The starting design was a minibinder of 89 residues, set against a DUF2384 domain-containing protein from Burkholderia.

Target: MIRLEQYYAGDDVWKNFSDLFAKFKDFPEVRDLAKALNGHLDLAYTIYWVAGPTSAQKWISSNVPALDNISPIDCTDDPELIKRLRECLMRMPS

Starting design: MDIKDIIEEYLLEQIKVYKINSKDFKMSGSSDDEYIYIEAINEALIILYLVPAGSDSVIKEAAKKYGYSEERVKALLIRFKAFIKKLNQ

This is the structural model for those sequences.
């Protein structure tokens, strides 16, 4: 089983990537996503764009094969699982 | 490792990740395998086009040529640079 956090190249890479989507941070839909993601605003606005504005709420509750069949919400309380989610987002076709 | 080998390693890794996450593909009417290879080929072509420069004008030109958003092209460069960083340990 490939675990994506093994490929995580550092928080600076994540910041460069997620900053592309920071323009969405004040959208009500993104604020709702952030609440569901335990306050992780950078994950929220990144997921909003990568998963799509209409699909993002469903996606964060869905078991995702690339996350080893857990949900994005399940990742938010574990630093290693946050790296897995971040790496997944950086690799998704978008 | 030369640039050809680096791009090949990147494509193999991306194909593996895309196969794991194939249920989230949005492409209507395409098989998961076909979509995966089309995306990997497009990424390789964009990387080869952008590696020498990566300026705003080159990013815009690549986005137009391959039908991608500028954000997608920028994201691809960031992912490729992260891949290079991991190869160098």

The binder made contact mainly through two helices. Along helix 1, its E13, Q14 and V17 gathered around target R91, while its F25 rested on target P93. Along helix 4, its E71, K74, A75 and I78 covered a largely hydrophobic patch formed by target F17, L20, F21 and W49. Nothing was assayed, so every structure and every effect on binding below is a model's prediction.

Variant E71T+A75D behaved in the model as a compromised binder. Binder E71 had packed against target F21 and W49 and formed a salt bridge with target K23, while binder A75 had sat on target F17. The mutant had no reliable placement. Pressing a carboxylate against an aromatic ring was a plausible cost, as was shortening residue 71, but the two could not be separated.

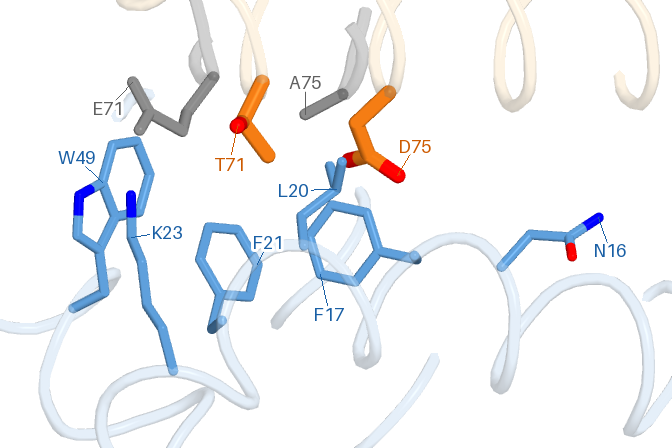
E71T+A75D overlaid on the earlier pose near target F17, F21, K23 and W49, with old side chains gray, new ones orange and target residues blue. In every panel, a dashed line is a polar contact in that particular model; the discussion ignores those that don't recur across predictions.

With I78V, the binder appeared to hold the target less tightly in the prediction. Binder I78 had touched target N16, F17 and L20 at once, and with valine the pose became uncertain. Only one methylene group was removed, suggesting that this patch needed the full reach of isoleucine.

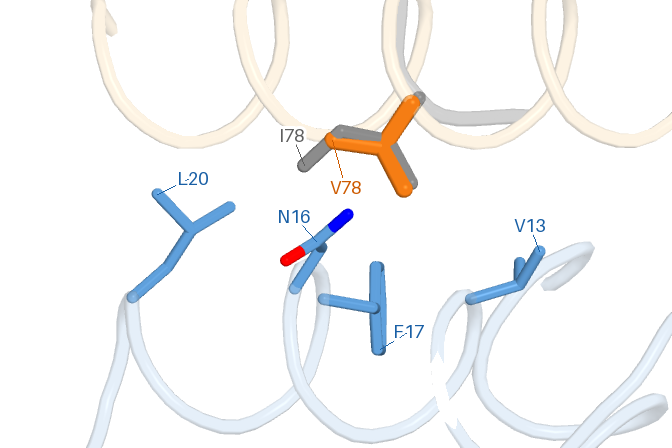
I78V beside target V13, N16, F17 and L20.

The predicted outcome for E71K, relative to the working design, was a loss. The change put a positive charge where glutamate had paired with target K23. No dependable pose emerged, but repulsion between the two lysines was a likely cause.

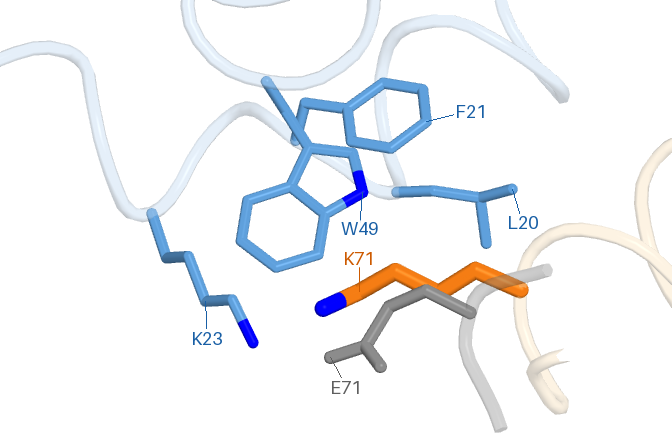
E71K near target L20, F21, K23 and W49.

The K23M+R79F mutant was expected to bind less tightly than the working design. The binder's own K23 had only grazed target P65, whereas its R79 had hydrogen-bonded to the backbone of target M90 and lain against target R91. The mutant could not be placed with confidence. A rigid ring might have fitted poorly at 79, though the methionine could also have contributed.

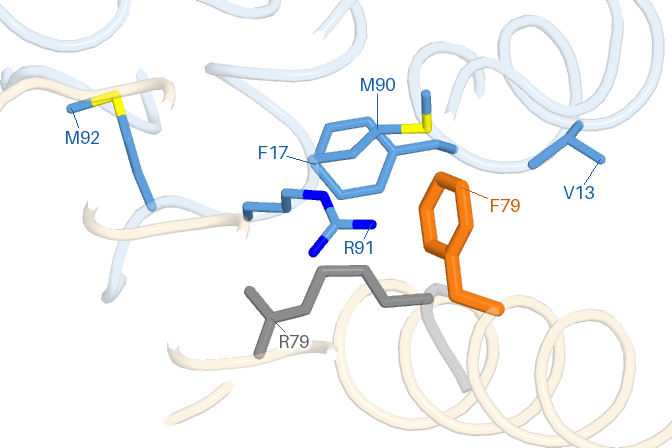
R79F overlaid on the earlier pose near target F17, M90, R91 and M92.

Variant F25R+A82L was modelled as a weaker binder. Binder F25 had covered target P93, and binder A82 had sat against target V13. The new pose was unresolved, so either explanation remained open: arginine gave up a ring suited to packing on proline, and leucine may have crowded a space that alanine fitted.

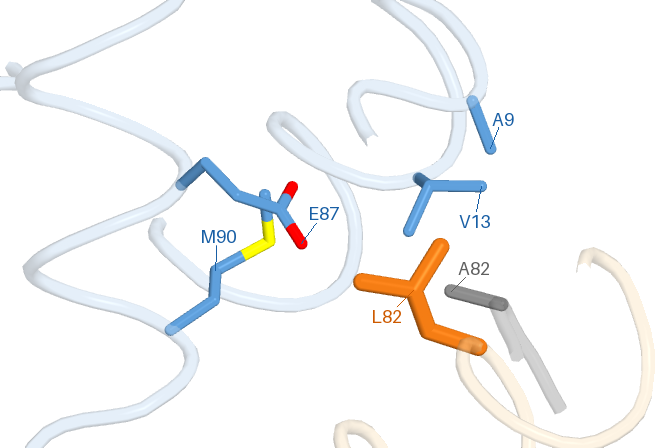
A82L beside target A9, V13, E87 and M90.

With F25W+E71I, the binder was predicted to grip the target more tightly. Binder W25 kept the contact with target P93 and extended it to M92. Binder I71 still packed on target F21 and W49, without the salt bridge to target K23. Elsewhere, binder I20 gained target L4 and binder N21 left target A66. Both new side chains offered hydrophobic surface to hydrophobic partners, which probably helped, although neither could be credited alone. This mutant became the working design.

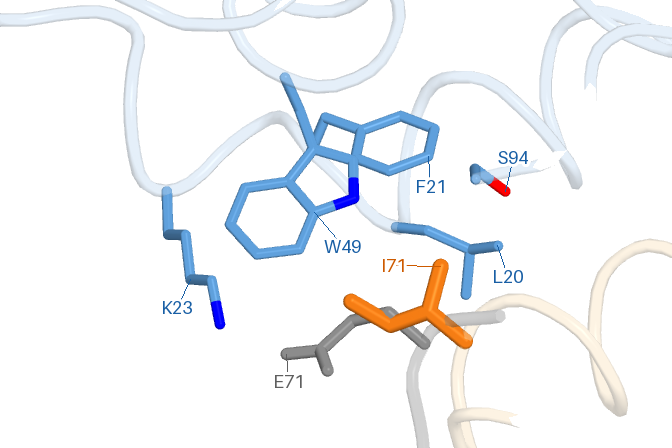
E71I near target L20, F21, K23 and W49.

For D24N+R79W, the computed outcome against the working design was a large loss. Binder D24 had packed on target P65 and hydrogen-bonded to the backbone of target A66. Binder R79 had bonded to the target M90 backbone, though its charge lay close to that of target R91. No trustworthy pose remained. This was another setback involving an aromatic residue at 79, hinting at limited room, but D24N may have shared the cost.

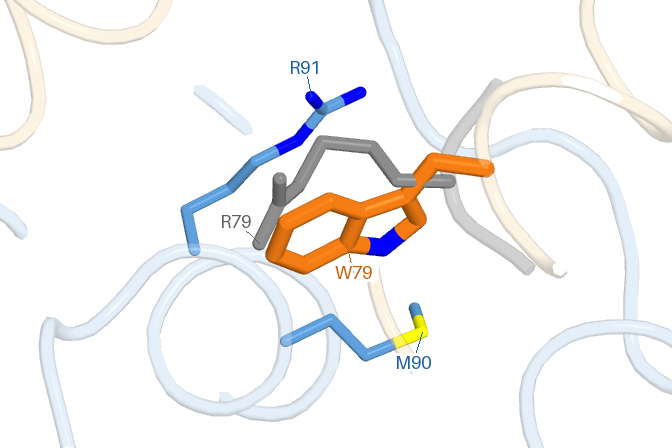
R79W beside target M90 and R91.

The K86E mutant was expected to bind more weakly than the working design. Binder K86 had hydrogen-bonded to the backbone of target Q6 and packed on target A9. The model could not settle on a pose with glutamate. Lysine can donate a hydrogen bond to a backbone carbonyl and a carboxylate cannot, which may explain the decline.

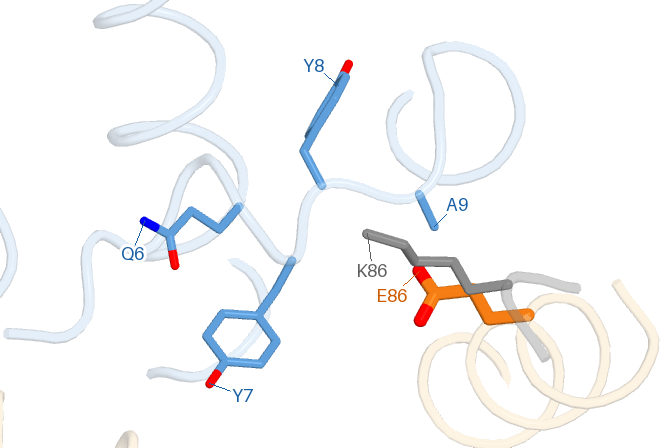
K86E near target Q6, Y7, Y8 and A9.

Variant E39N+A82G behaved computationally as an improved binder. Binder residue 39 made no lasting contact before or after, and glycine at 82 only brushed target A9 and V13, where alanine had packed on V13. Binder W25 gained target R91 and binder N21 regained target A66, while binder V17, I20 and K23 lost target Y7, L4 and P65, respectively. Removing the methyl group may have let the helix settle differently, but the contacts gave no clear reason. Both changes were carried forward.

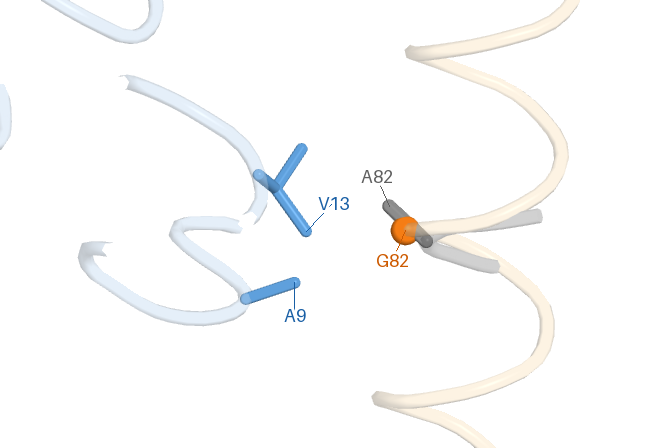
A82G beside target A9 and V13.

With E13P+W25Q, the modelled binding appeared looser. Proline at binder position 13 still packed on target Y7 and R91 but lost the salt bridge to R91, and it risked distorting helix 1. Glutamine at 25 held none of tryptophan's contacts with target R91, M92 and P93. Other helix 1 contacts were reshuffled, and either change could have accounted for the result.

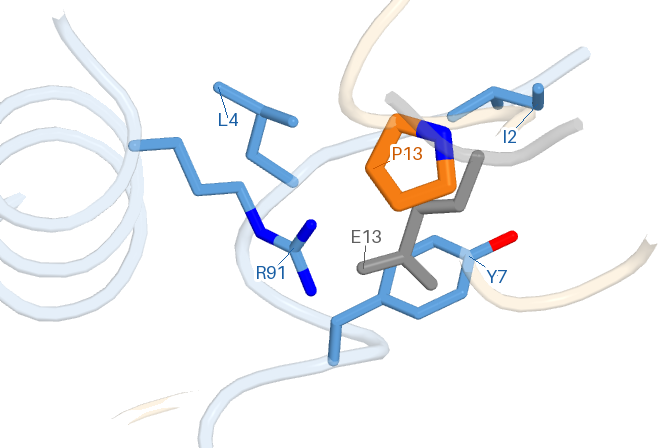
E13P near target I2, L4, Y7 and R91, with the old binder overlaid on the new pose.

The predicted outcome for R79V, compared with the working design, was a gain. Binder R79 had by then no hydrogen bond to target M90 and still crowded its positive charge against target R91. Valine packed on both M90 and R91, although binder W25 lost its R91 contact. This single change probably relieved repulsion while filling the site without the bulk of an aromatic ring. It joined the working design.

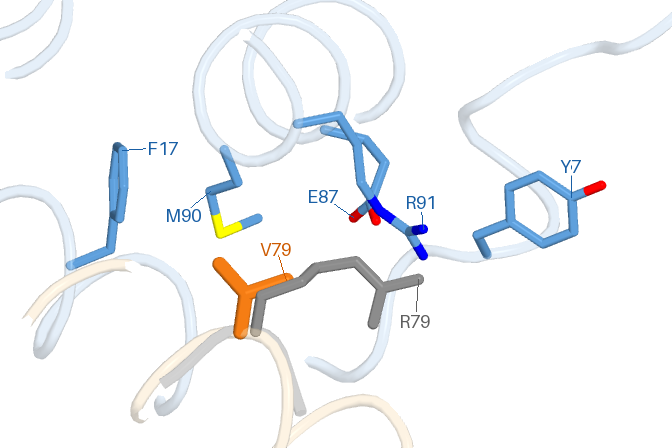
R79V among target Y7, F17, M90 and R91.

The K16R+E43D mutant was expected to bind more tightly than the working design. Binder K16 had packed on target I2, whereas arginine merely skimmed target Y7, and binder residue 43 had no steady contact in either form. The new contacts arose elsewhere: binder K23 with target P65, binder Y35 with target P93, and a hydrogen bond from binder K86 to the target Y7 backbone. Any benefit therefore seemed indirect. Both changes were kept.

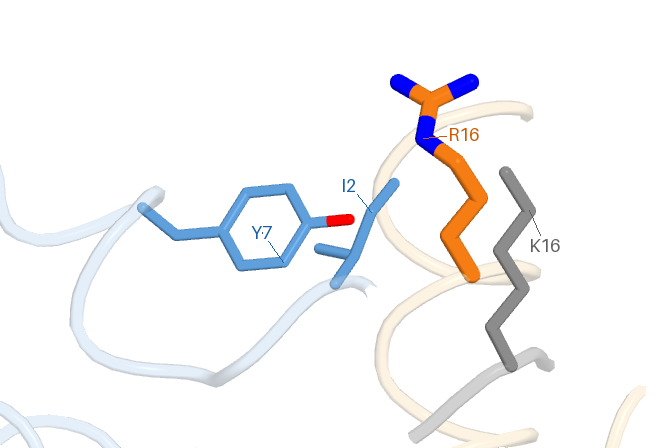
K16R near target I2 and Y7.

Variant R72Q+V79A was modelled as a severely compromised binder. Binder R72 had packed on target P93, while glutamine instead touched target S94 and hydrogen-bonded to its backbone. Alanine at 79 kept target M90 but no longer reached R91. Binder Q14 also lost its hydrogen bond to target R91, and binder V17 and I20 left target Y7 and L4. The new bond apparently could not offset the thinner coverage of R91 and P93.

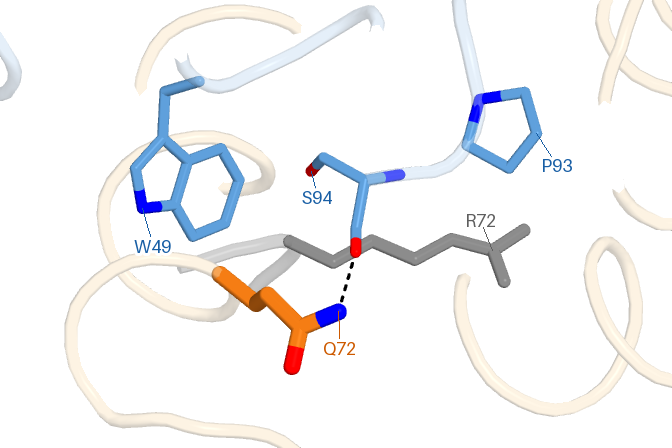
R72Q near target W49, P93 and S94.

With S28N+Y68K, the binder appeared to bind less tightly in the model. Neither of these binder loop residues had made a steady target contact, and N28 still made none. Binder K68 came just within reach of target P93, while binder R72 lost its packing there, a possible but unproven cause.

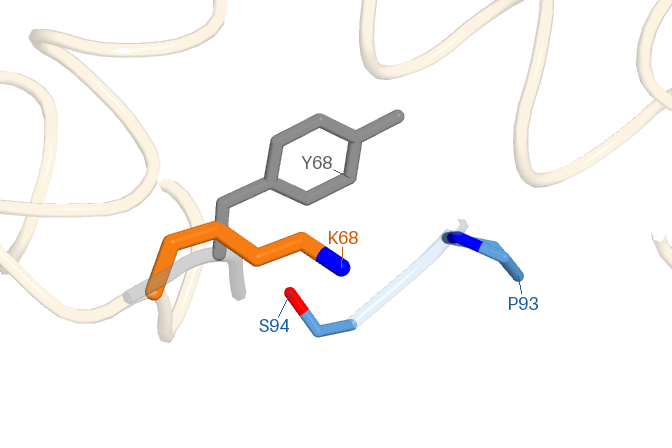
Y68K near target P93 and S94.

For Y18A+W25Y, the predicted outcome against the working design was a steep loss. Binder Y18 had lightly touched target R91, and alanine made no steady contact. Binder W25 had spanned target W59, M92 and P93, and tyrosine held none of them. Binder Y35 and R72 also left target P93, and binder K23 left target P65. This side of the interface seemed to loosen as a whole, though the pairing left the cause unassigned.

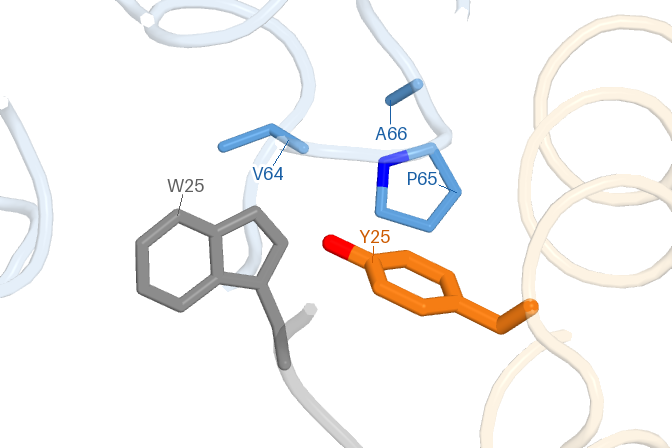
W25Y near target V64, P65 and A66, with the old binder overlaid on the new pose.

The Y18I mutant was expected to bind far less tightly than the working design. Isoleucine lost tyrosine's faint contact with target R91. Binder I20, D24 and W25 lost packing on target L4, A66 and W59, respectively, while binder V17 and N21 took up L4 and A66. So large an effect from so slight a contact suggested that Y18 helped position helix 1, and that Y18A could have mattered in the previous mutant too.

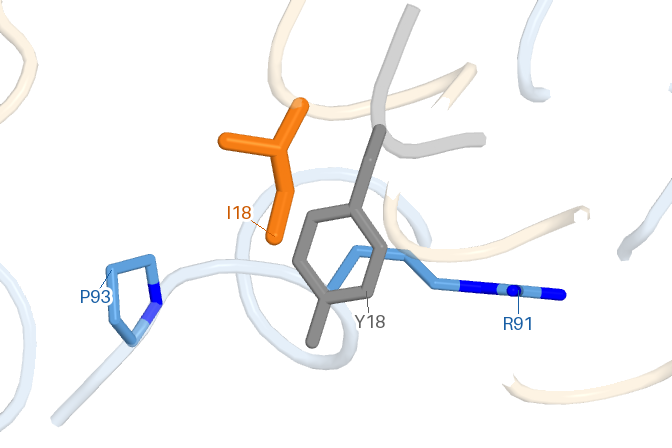
Y18I near target R91 and P93.

The best design overall was the one reached with K16R+E43D, which carried K16R+F25W+E39N+E43D+E71I+R79V+A82G relative to the start. It was predicted to bind far better than the starting design, with a confidently modelled interface.

Final design: MDIKDIIEEYLLEQIRVYKINSKDWKMSGSSDDEYIYINAINDALIILYLVPAGSDSVIKEAAKKYGYSEIRVKALLIVFKGFIKKLNQ

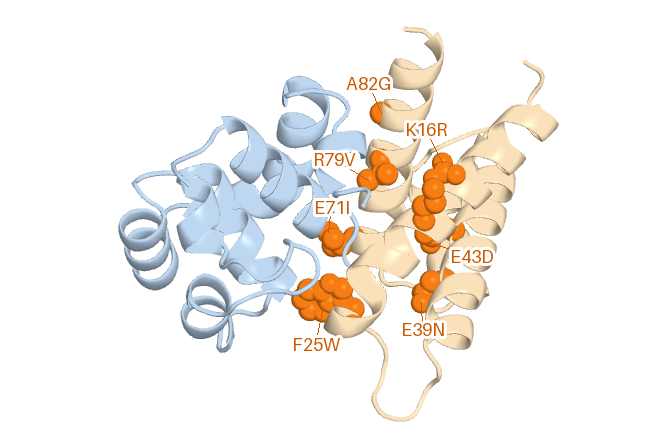
The whole final complex, with the target pale blue, the binder pale orange and the side chains that differ from the start as orange spheres.

For this target, the predictions favored nonpolar side chains of well-matched size along binder helix 4: isoleucine at 71 against target F21, alanine at 75 on target F17, isoleucine at 78 across target N16, F17 and L20, and valine at 79 against target M90 and R91. Glycine was accommodated at 82. They also favored tryptophan at binder position 25 over target W59, M92 and P93, with binder Y35 and R72 adding to the cover of P93, and tyrosine retained at 18.

The favored polar anchors were binder E13 and Q14 on target R91, binder D24 on the target A66 backbone, binder K85 on target D12, and binder K86 on the target Q6 and Y7 backbone. Single changes argued against lysine at 71, arginine at 79, valine at 78, glutamate at 86 and isoleucine at 18. With less certainty, because they came in pairs, the predictions also discouraged proline at 13, polar replacements at 25, aspartate at 75, aromatic rings or alanine at 79, and leucine at 82.